Binding a nanobody to Trichinella LAMTOR5

The surface this nanobody covers is a largely hydrophobic patch of helix and strand, bordered by a loop and several charged side chains. It belongs to late endosomal/lysosomal adaptor and MAPK and MTOR activator 5 (LAMTOR5) from Trichinella. Every structure and every shift in binding described here is computed, not measured.

Target sequence: MEKLFLEKFSEICGSHGITGCLCADQQGLCVAANGDLTNKNTAEITRLYHLACTLDPNNGDKPKVLLEHGSESLFITQVDQLTVAFKR

Starting nanobody: QVQLVESGGGLVQSGDSLRLSCTASGRPSSEFIMGWYRQAPGKRRELVADIDPTGSTNYADSVKGRFTISRDNTKDTVYLQMNSLKPEDTAVYYCNALDVYDVESYWGKGTQVTVSS

Structure prediction before any mutation:
Amino acid sequence: MEKLFLEKFSEICGSHGITGCLCADQQGLCVAANGDLTNKNTAEITRLYHLACTLDPNNGDKPKVLLEHGSESLFITQVDQLTVAFKR
Amino acid sequence: QVQLVESGGGLVQSGDSLRLSCTASGRPSSEFIMGWYRQAPGKRRELVADIDPTGSTNYADSVKGRFTISRDNTKDTVYLQMNSLKPEDTAVYYCNALDVYDVESYWGKGTQVTVSS
């Protein structure tokens, strides 16, 4: 499961205008990173996603996070207990 | 679950314009980064233009100033306005919808654009 997901993640990471991508496990360890995102970004990205989860703890759905700064966007989500970020 | 249908391709002369349309069904197009890719015979598929849910756009260098991507979320449709077409723009044009949150990508079947000199 994780191996098939990482293949899909990697294919998306190289296309669609994405300049950086990162995937972290349940313990906050970087599983994969490419481009403008590196393993150094893992702690802050996972903390941001965790904080988003605490803002509406009664919601059954996983939050979807979008941060905009200038012309750049950072998307953060969770799929199968993995925290995933895409920068474009 | 998500289907993409392209239209608007055809045979035109150098210097002409075409507008491609891609309509999404199954889920609202506003959930995706919508984009156009193209593939000429013997070449790799390449990004032409994309537009994300915030309205931010990207263009390949070869089409900047000539092509414009836009979206109408009320019709679940993304458009590619192609002006000043050149023979080098001849390719099959594919619509793509990327769900960055579910980490899934969807492709249309493509529409042929042929530009004769």

Residues are numbered sequentially along each chain, not by an antibody scheme. Every change is in the binder, and each design is built on and compared with the best design so far.

Q: Is the L98->Y + E104->L variant worse at binding the target than the starting design?

A: Yes, it is predicted to be worse. In CDR3, L98 rests against target I12 and H16, while tyrosine keeps only H16. E104 forms a salt bridge with target K8, while leucine finds no lasting partner. Either loss could be responsible.

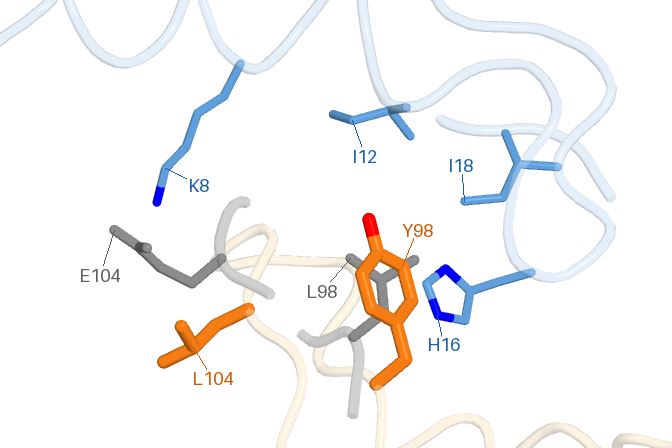
L98->Y + E104->L near target K8, I12 and H16, with old side chains gray, new ones orange and target residues blue. Throughout, dashed lines are the polar contacts of just the one model drawn; the text counts only contacts that most of the models share.

Q: Is S56->N + N96->E + V100->K harmful or helpful?

A: Very harmful, the prediction suggests, and the binder cannot be placed reliably. Originally, the S56 backbone in CDR2 hydrogen-bonds to target R88. In CDR3, N96 hydrogen-bonds to target H16, and V100 lies against target F75 and F86. A charge beside those rings is plausibly costly, but no change is tested alone.

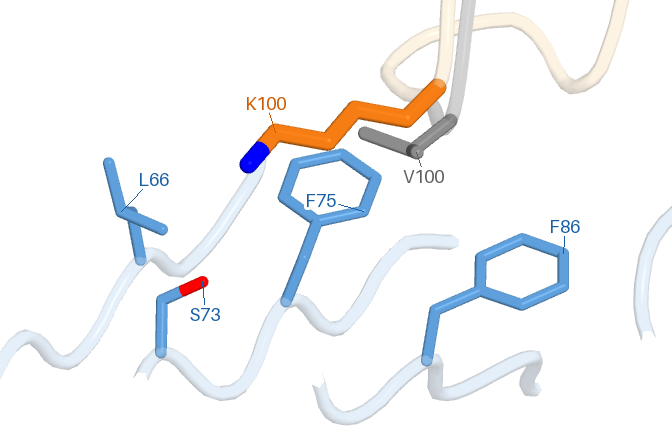
V100->K near target L66, F75 and F86.

Q: Gain, loss or no change from N58->Y + S105->T?

A: Essentially no predicted change. N58 in CDR2 only grazes target G17 and R88, and tyrosine makes no stable contact. In CDR3, S105 brushes target H16, while threonine meets target I12. Contacts gained and lost elsewhere may offset each other.

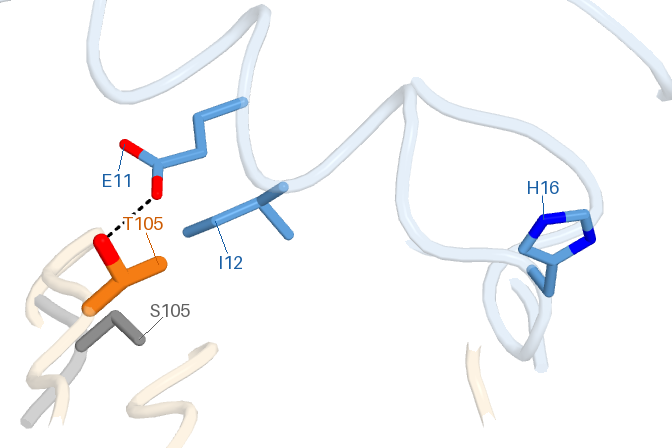
S105->T near target E11, I12 and H16.

Q: Could I33->W + N58->Y cost the binder some of its grip?

A: Yes, the modelled grip loosens. I33 in CDR1 touches target R88, and tryptophan also reaches H16 and F75. However, binder D52 stops resting against R88, and S56 loses its backbone bond to it. Y58 again has no partner and was tolerated before, so the bulky tryptophan is the likelier cause.

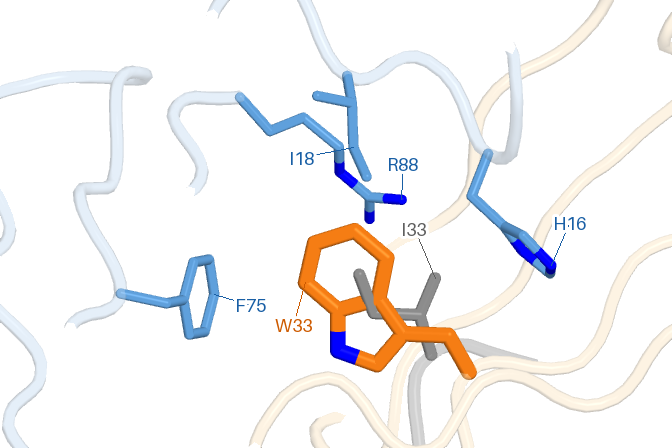
I33->W among target H16, F75 and R88.

Q: Can the S29->A + P53->L variant out-bind the best design so far?

A: No, it roughly ties in the prediction. Position 29 in CDR1 has no lasting target contact with either side chain. In CDR2, leucine reaches target F75 where proline had no partner, but the pair brings no clear benefit.

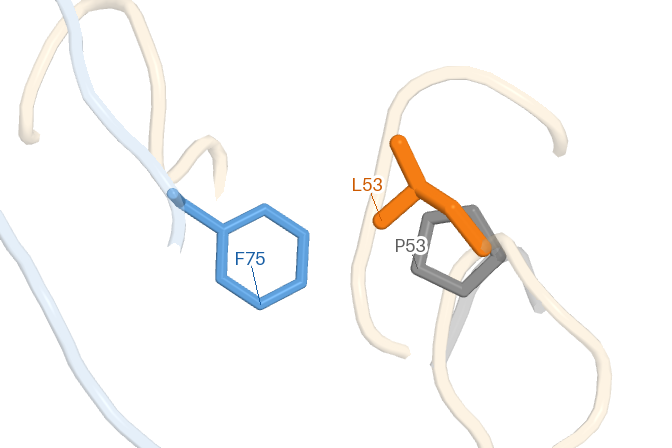
P53->L beside target F75.

Q: Is the Y101->F + D102->T variant worse at binding than the best design so far?

A: Yes, it is computed to be worse. In CDR3, phenylalanine keeps the tyrosine's contacts with target K64, F75 and T77, including the backbone hydrogen bond to T77. Position 102 skims target V79 either way. The contacts do not explain the loss, though a hydroxyl and a negative charge disappear near a target lysine.

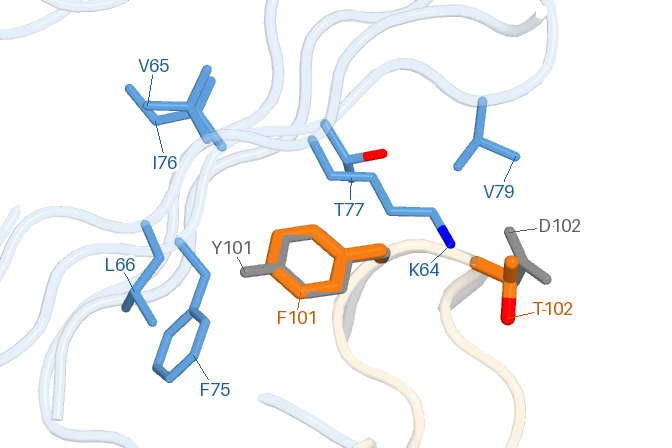
Y101->F + D102->T near target K64, F75, T77 and V79.

Q: Is I33->F + V103->L harmful or helpful?

A: Helpful, by prediction, and both changes are carried forward. F33 adds target H16 and F75 to its R88 contact, without the losses around R88 seen with tryptophan. In CDR3, V103 touches target F5, V84 and F86. Leucine gives up V84 but reaches K8, F9 and I12 on the helix. Both plausibly bury more nonpolar surface, and their shares cannot be separated.

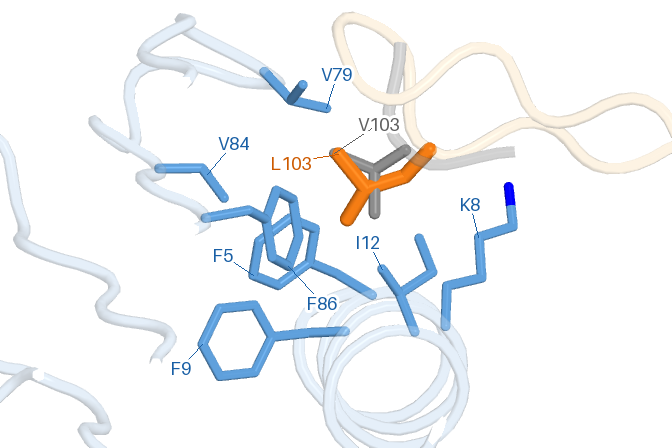
V103->L among target F5, K8, F9, I12 and F86.

Q: Gain, loss or no change from P28->R + L103->I?

A: A predicted loss. Position 28 in CDR1 has no stable target contact before or after. Isoleucine at 103 picks up target V79 but loses K8 and F9. Branching close to the backbone may limit its reach toward the helix.

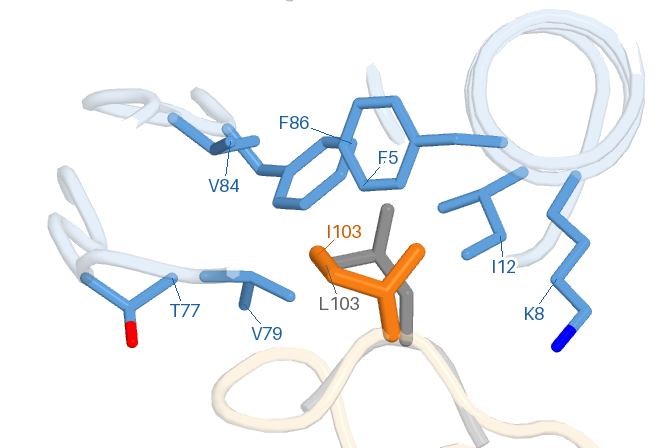
L103->I among target F5, I12, V79 and F86.

Q: Could D102->E + L103->F cost the binder some of its grip?

A: Yes, the predicted grip loosens greatly. Position 102 shifts from brushing target V79 to brushing K64. F103 keeps the leucine's partners and adds target V79, V84 and a backbone hydrogen bond to K8. These richer contacts do not explain the result. The rigid ring may fit awkwardly, or the glutamate may be responsible.

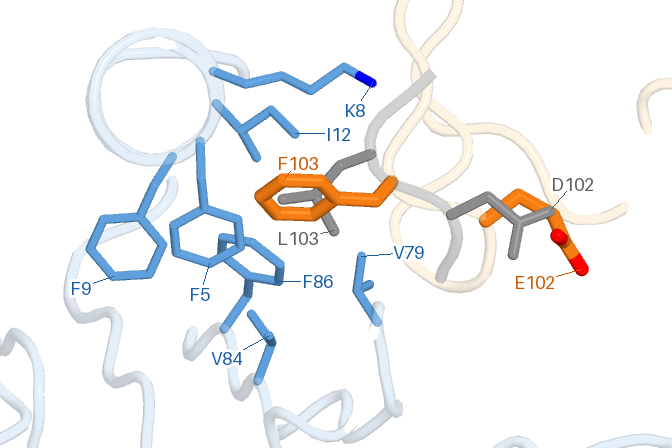
L103->F + D102->E near target F5, F9, I12 and F86.

Q: Can the D52->E + Y101->W variant out-bind the best design so far?

A: No, it is predicted to fall short. Glutamate preserves the CDR2 salt bridge to target R88. Tryptophan keeps target K64, F75 and the backbone bond to T77, but trades packing against I76 and T77 for V65 and L66. Binder T54 also loses target L66 and E68, so the larger side chains may displace a neighbour.

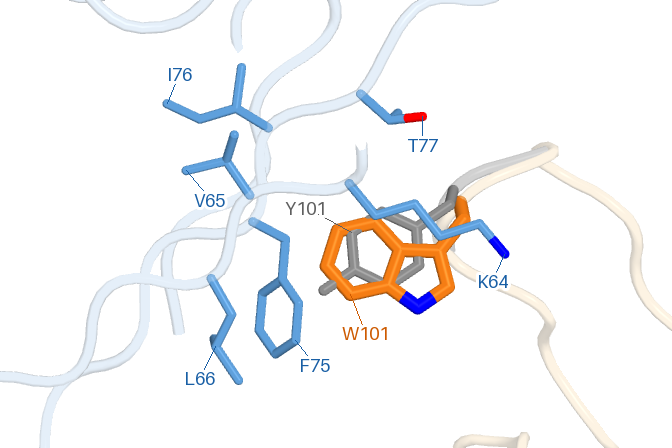
Y101->W near target K64, V65, L66 and F75.

Q: Is the D50->N + D52->F variant worse at binding than the best design so far?

A: Yes, far worse in the prediction, with no trustworthy arrangement of the complex. Both CDR2 aspartates form salt bridges with target R88, and D50 also lies against target H16. Removing both charges probably leaves the arginine poorly compensated.

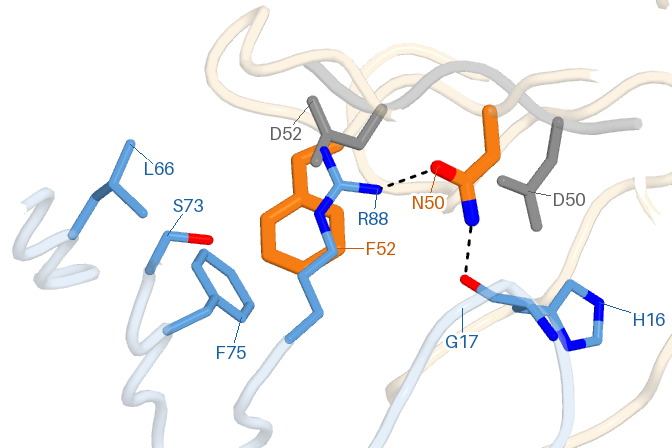
D50->N + D52->F near target H16, F75 and R88.

Q: Is L98->H + D102->E harmful or helpful?

A: Very harmful, as modelled. Histidine keeps the leucine's contacts with target I12 and H16 and adds a hydrogen bond to H16, while binder Y37 loses its own. E102 only grazes target K64 and V79. A polar ring may suit I12 poorly, but D102->E now appears in two large losses and is also suspect.

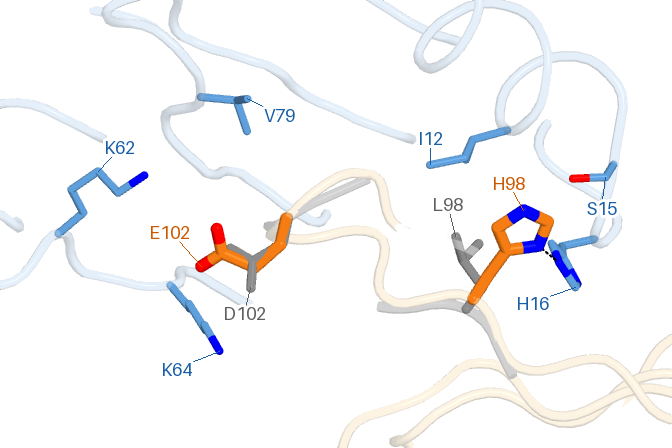
L98->H + D102->E near target I12, H16, K64 and V79.

Q: Gain, loss or no change from T57->V + Y101->K + L103->P?

A: A large predicted loss, and the binder shifts position. Position 57 in CDR2 stays at the fringe of target R88. K101 abandons all the tyrosine's contacts, including the backbone bond to target T77, and meets V79 instead. P103 still touches the helix but loses target F86. Together these probably loosen CDR3 from the strands.

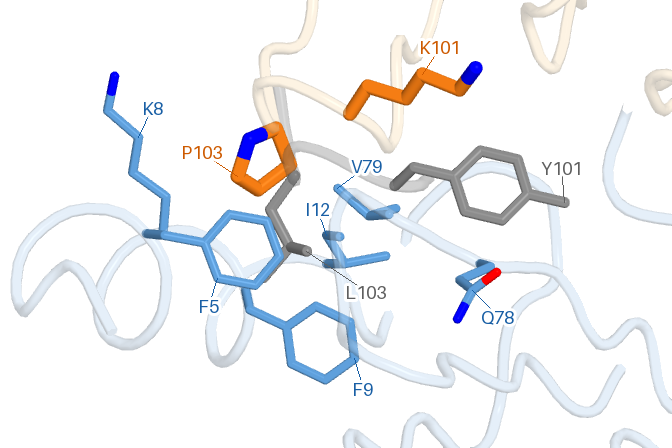
L103->P + Y101->K near target F5, F9, I12 and V79, with the old binder laid onto the new pose.

Q: Could S56->Y + V100->I cost the binder some of its grip?

A: Yes, the computed grip loosens. Y56 keeps the backbone bond to target R88, touches S71 and hydrogen-bonds to the G70 backbone. I100 meets target F75 and F86, just as valine does. Binder Y101 loses target I76, but the contacts offer no clear explanation.

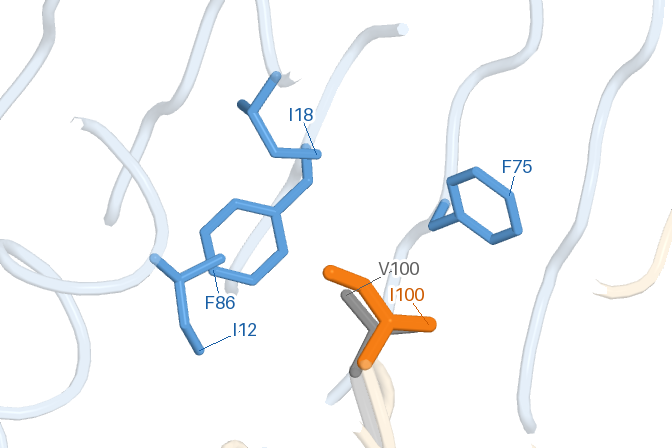
V100->I near target I12, F75 and F86.

Q: Can the D52->A + N58->T variant out-bind the best design so far?

A: Yes, it is predicted to, and both changes are kept. Alanine gives up a salt bridge and only brushes target R88, while position 58 moves from target G17 onto R88. Around target H16, binder D50 gains a hydrogen bond, framework L47 makes contact, and framework Y37 switches its bond from side chain to backbone. With D50 still paired to R88, the second acid seems dispensable.

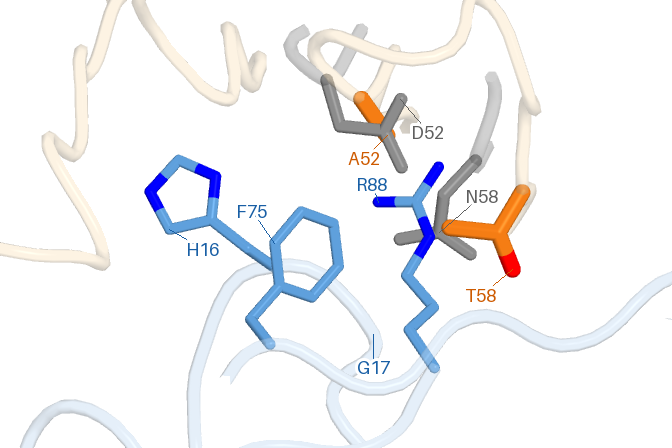
N58->T + D52->A near target H16, G17 and R88.

Q: Is the D50->Y + L103->I variant worse at binding than the best design so far?

A: Yes, it is predicted to be far worse, and no reliable binding position emerges. Tyrosine removes the remaining salt bridge to target R88 and replaces a hydrogen-bond partner of target H16. L103 sat against target F5, F9, I12 and F86. Isoleucine there accompanied a milder loss earlier, so D50->Y probably does much of the damage.

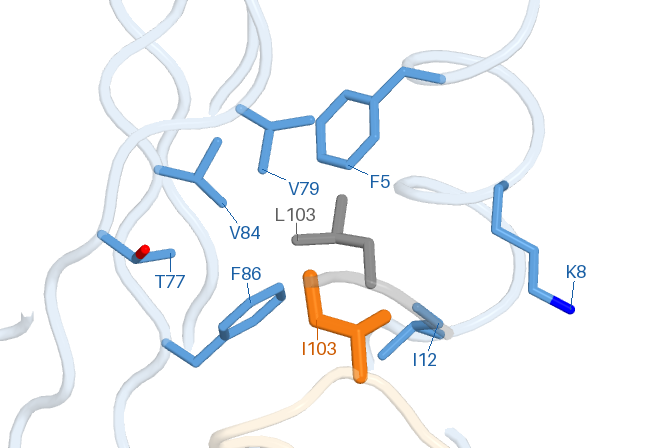
L103->I near target F5, I12, V84 and F86.

Q: Is M34->T + T54->R + L103->M harmful or helpful?

A: Helpful, the prediction indicates, and all three changes are kept. Position 34 in CDR1 only skims target H16 either way. In CDR2, T54 touches target L66 and E68, while arginine leaves L66 and forms a salt bridge with E68. M103 loses a backbone bond to target K8 but lies against it, keeps F5, F9, I12 and F86, and adds V79 and V84. Its flexibility may suit this pocket, though no change is isolated.

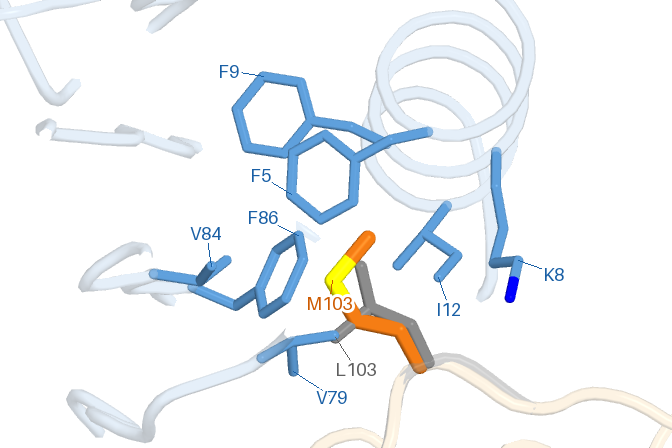
L103->M among target F5, F9, I12, V79, V84 and F86.

That design is the best overall and is predicted to bind far better than the start, with a confidently modelled interface. It carries I33->F + M34->T + D52->A + T54->R + N58->T + V103->M.

Final nanobody: QVQLVESGGGLVQSGDSLRLSCTASGRPSSEFFTGWYRQAPGKRRELVADIAPRGSTTYADSVKGRFTISRDNTKDTVYLQMNSLKPEDTAVYYCNALDVYDMESYWGKGTQVTVSS

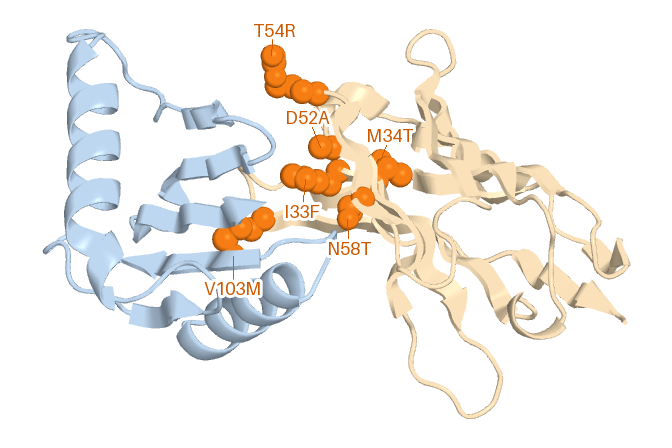
The whole final complex, with the target pale blue, the binder pale orange and side chains that differ from the start as orange spheres.

Against this target, the predictions favor a hydrophobic CDR3. They prefer methionine or leucine at binder 103, in the pocket around target F5, F9, I12 and F86. Binder L98 covers target I12 and H16, V100 meets F75 and F86, and Y101 lies along K64, F75 and T77. In CDR1, a phenylalanine at 33 spans target H16, F75 and R88.

Around this core, they favor matched polar partners. Binder D50 pairs with target R88 and joins Y37 and N96 in hydrogen-bonding to target H16, while S56 also bonds to R88. In the final model, binder R54, D102 and E104 form salt bridges with target E68, K64 and K8, respectively.

The predictions disfavor designs that replace D50, put lysine at 100 or 101, use tryptophan at 33 or 101, lengthen D102 to glutamate, or put isoleucine, phenylalanine or proline at 103. Each of these comes with other changes, so the individual blame is inferred, and extra contacts alone do not ensure better predicted binding.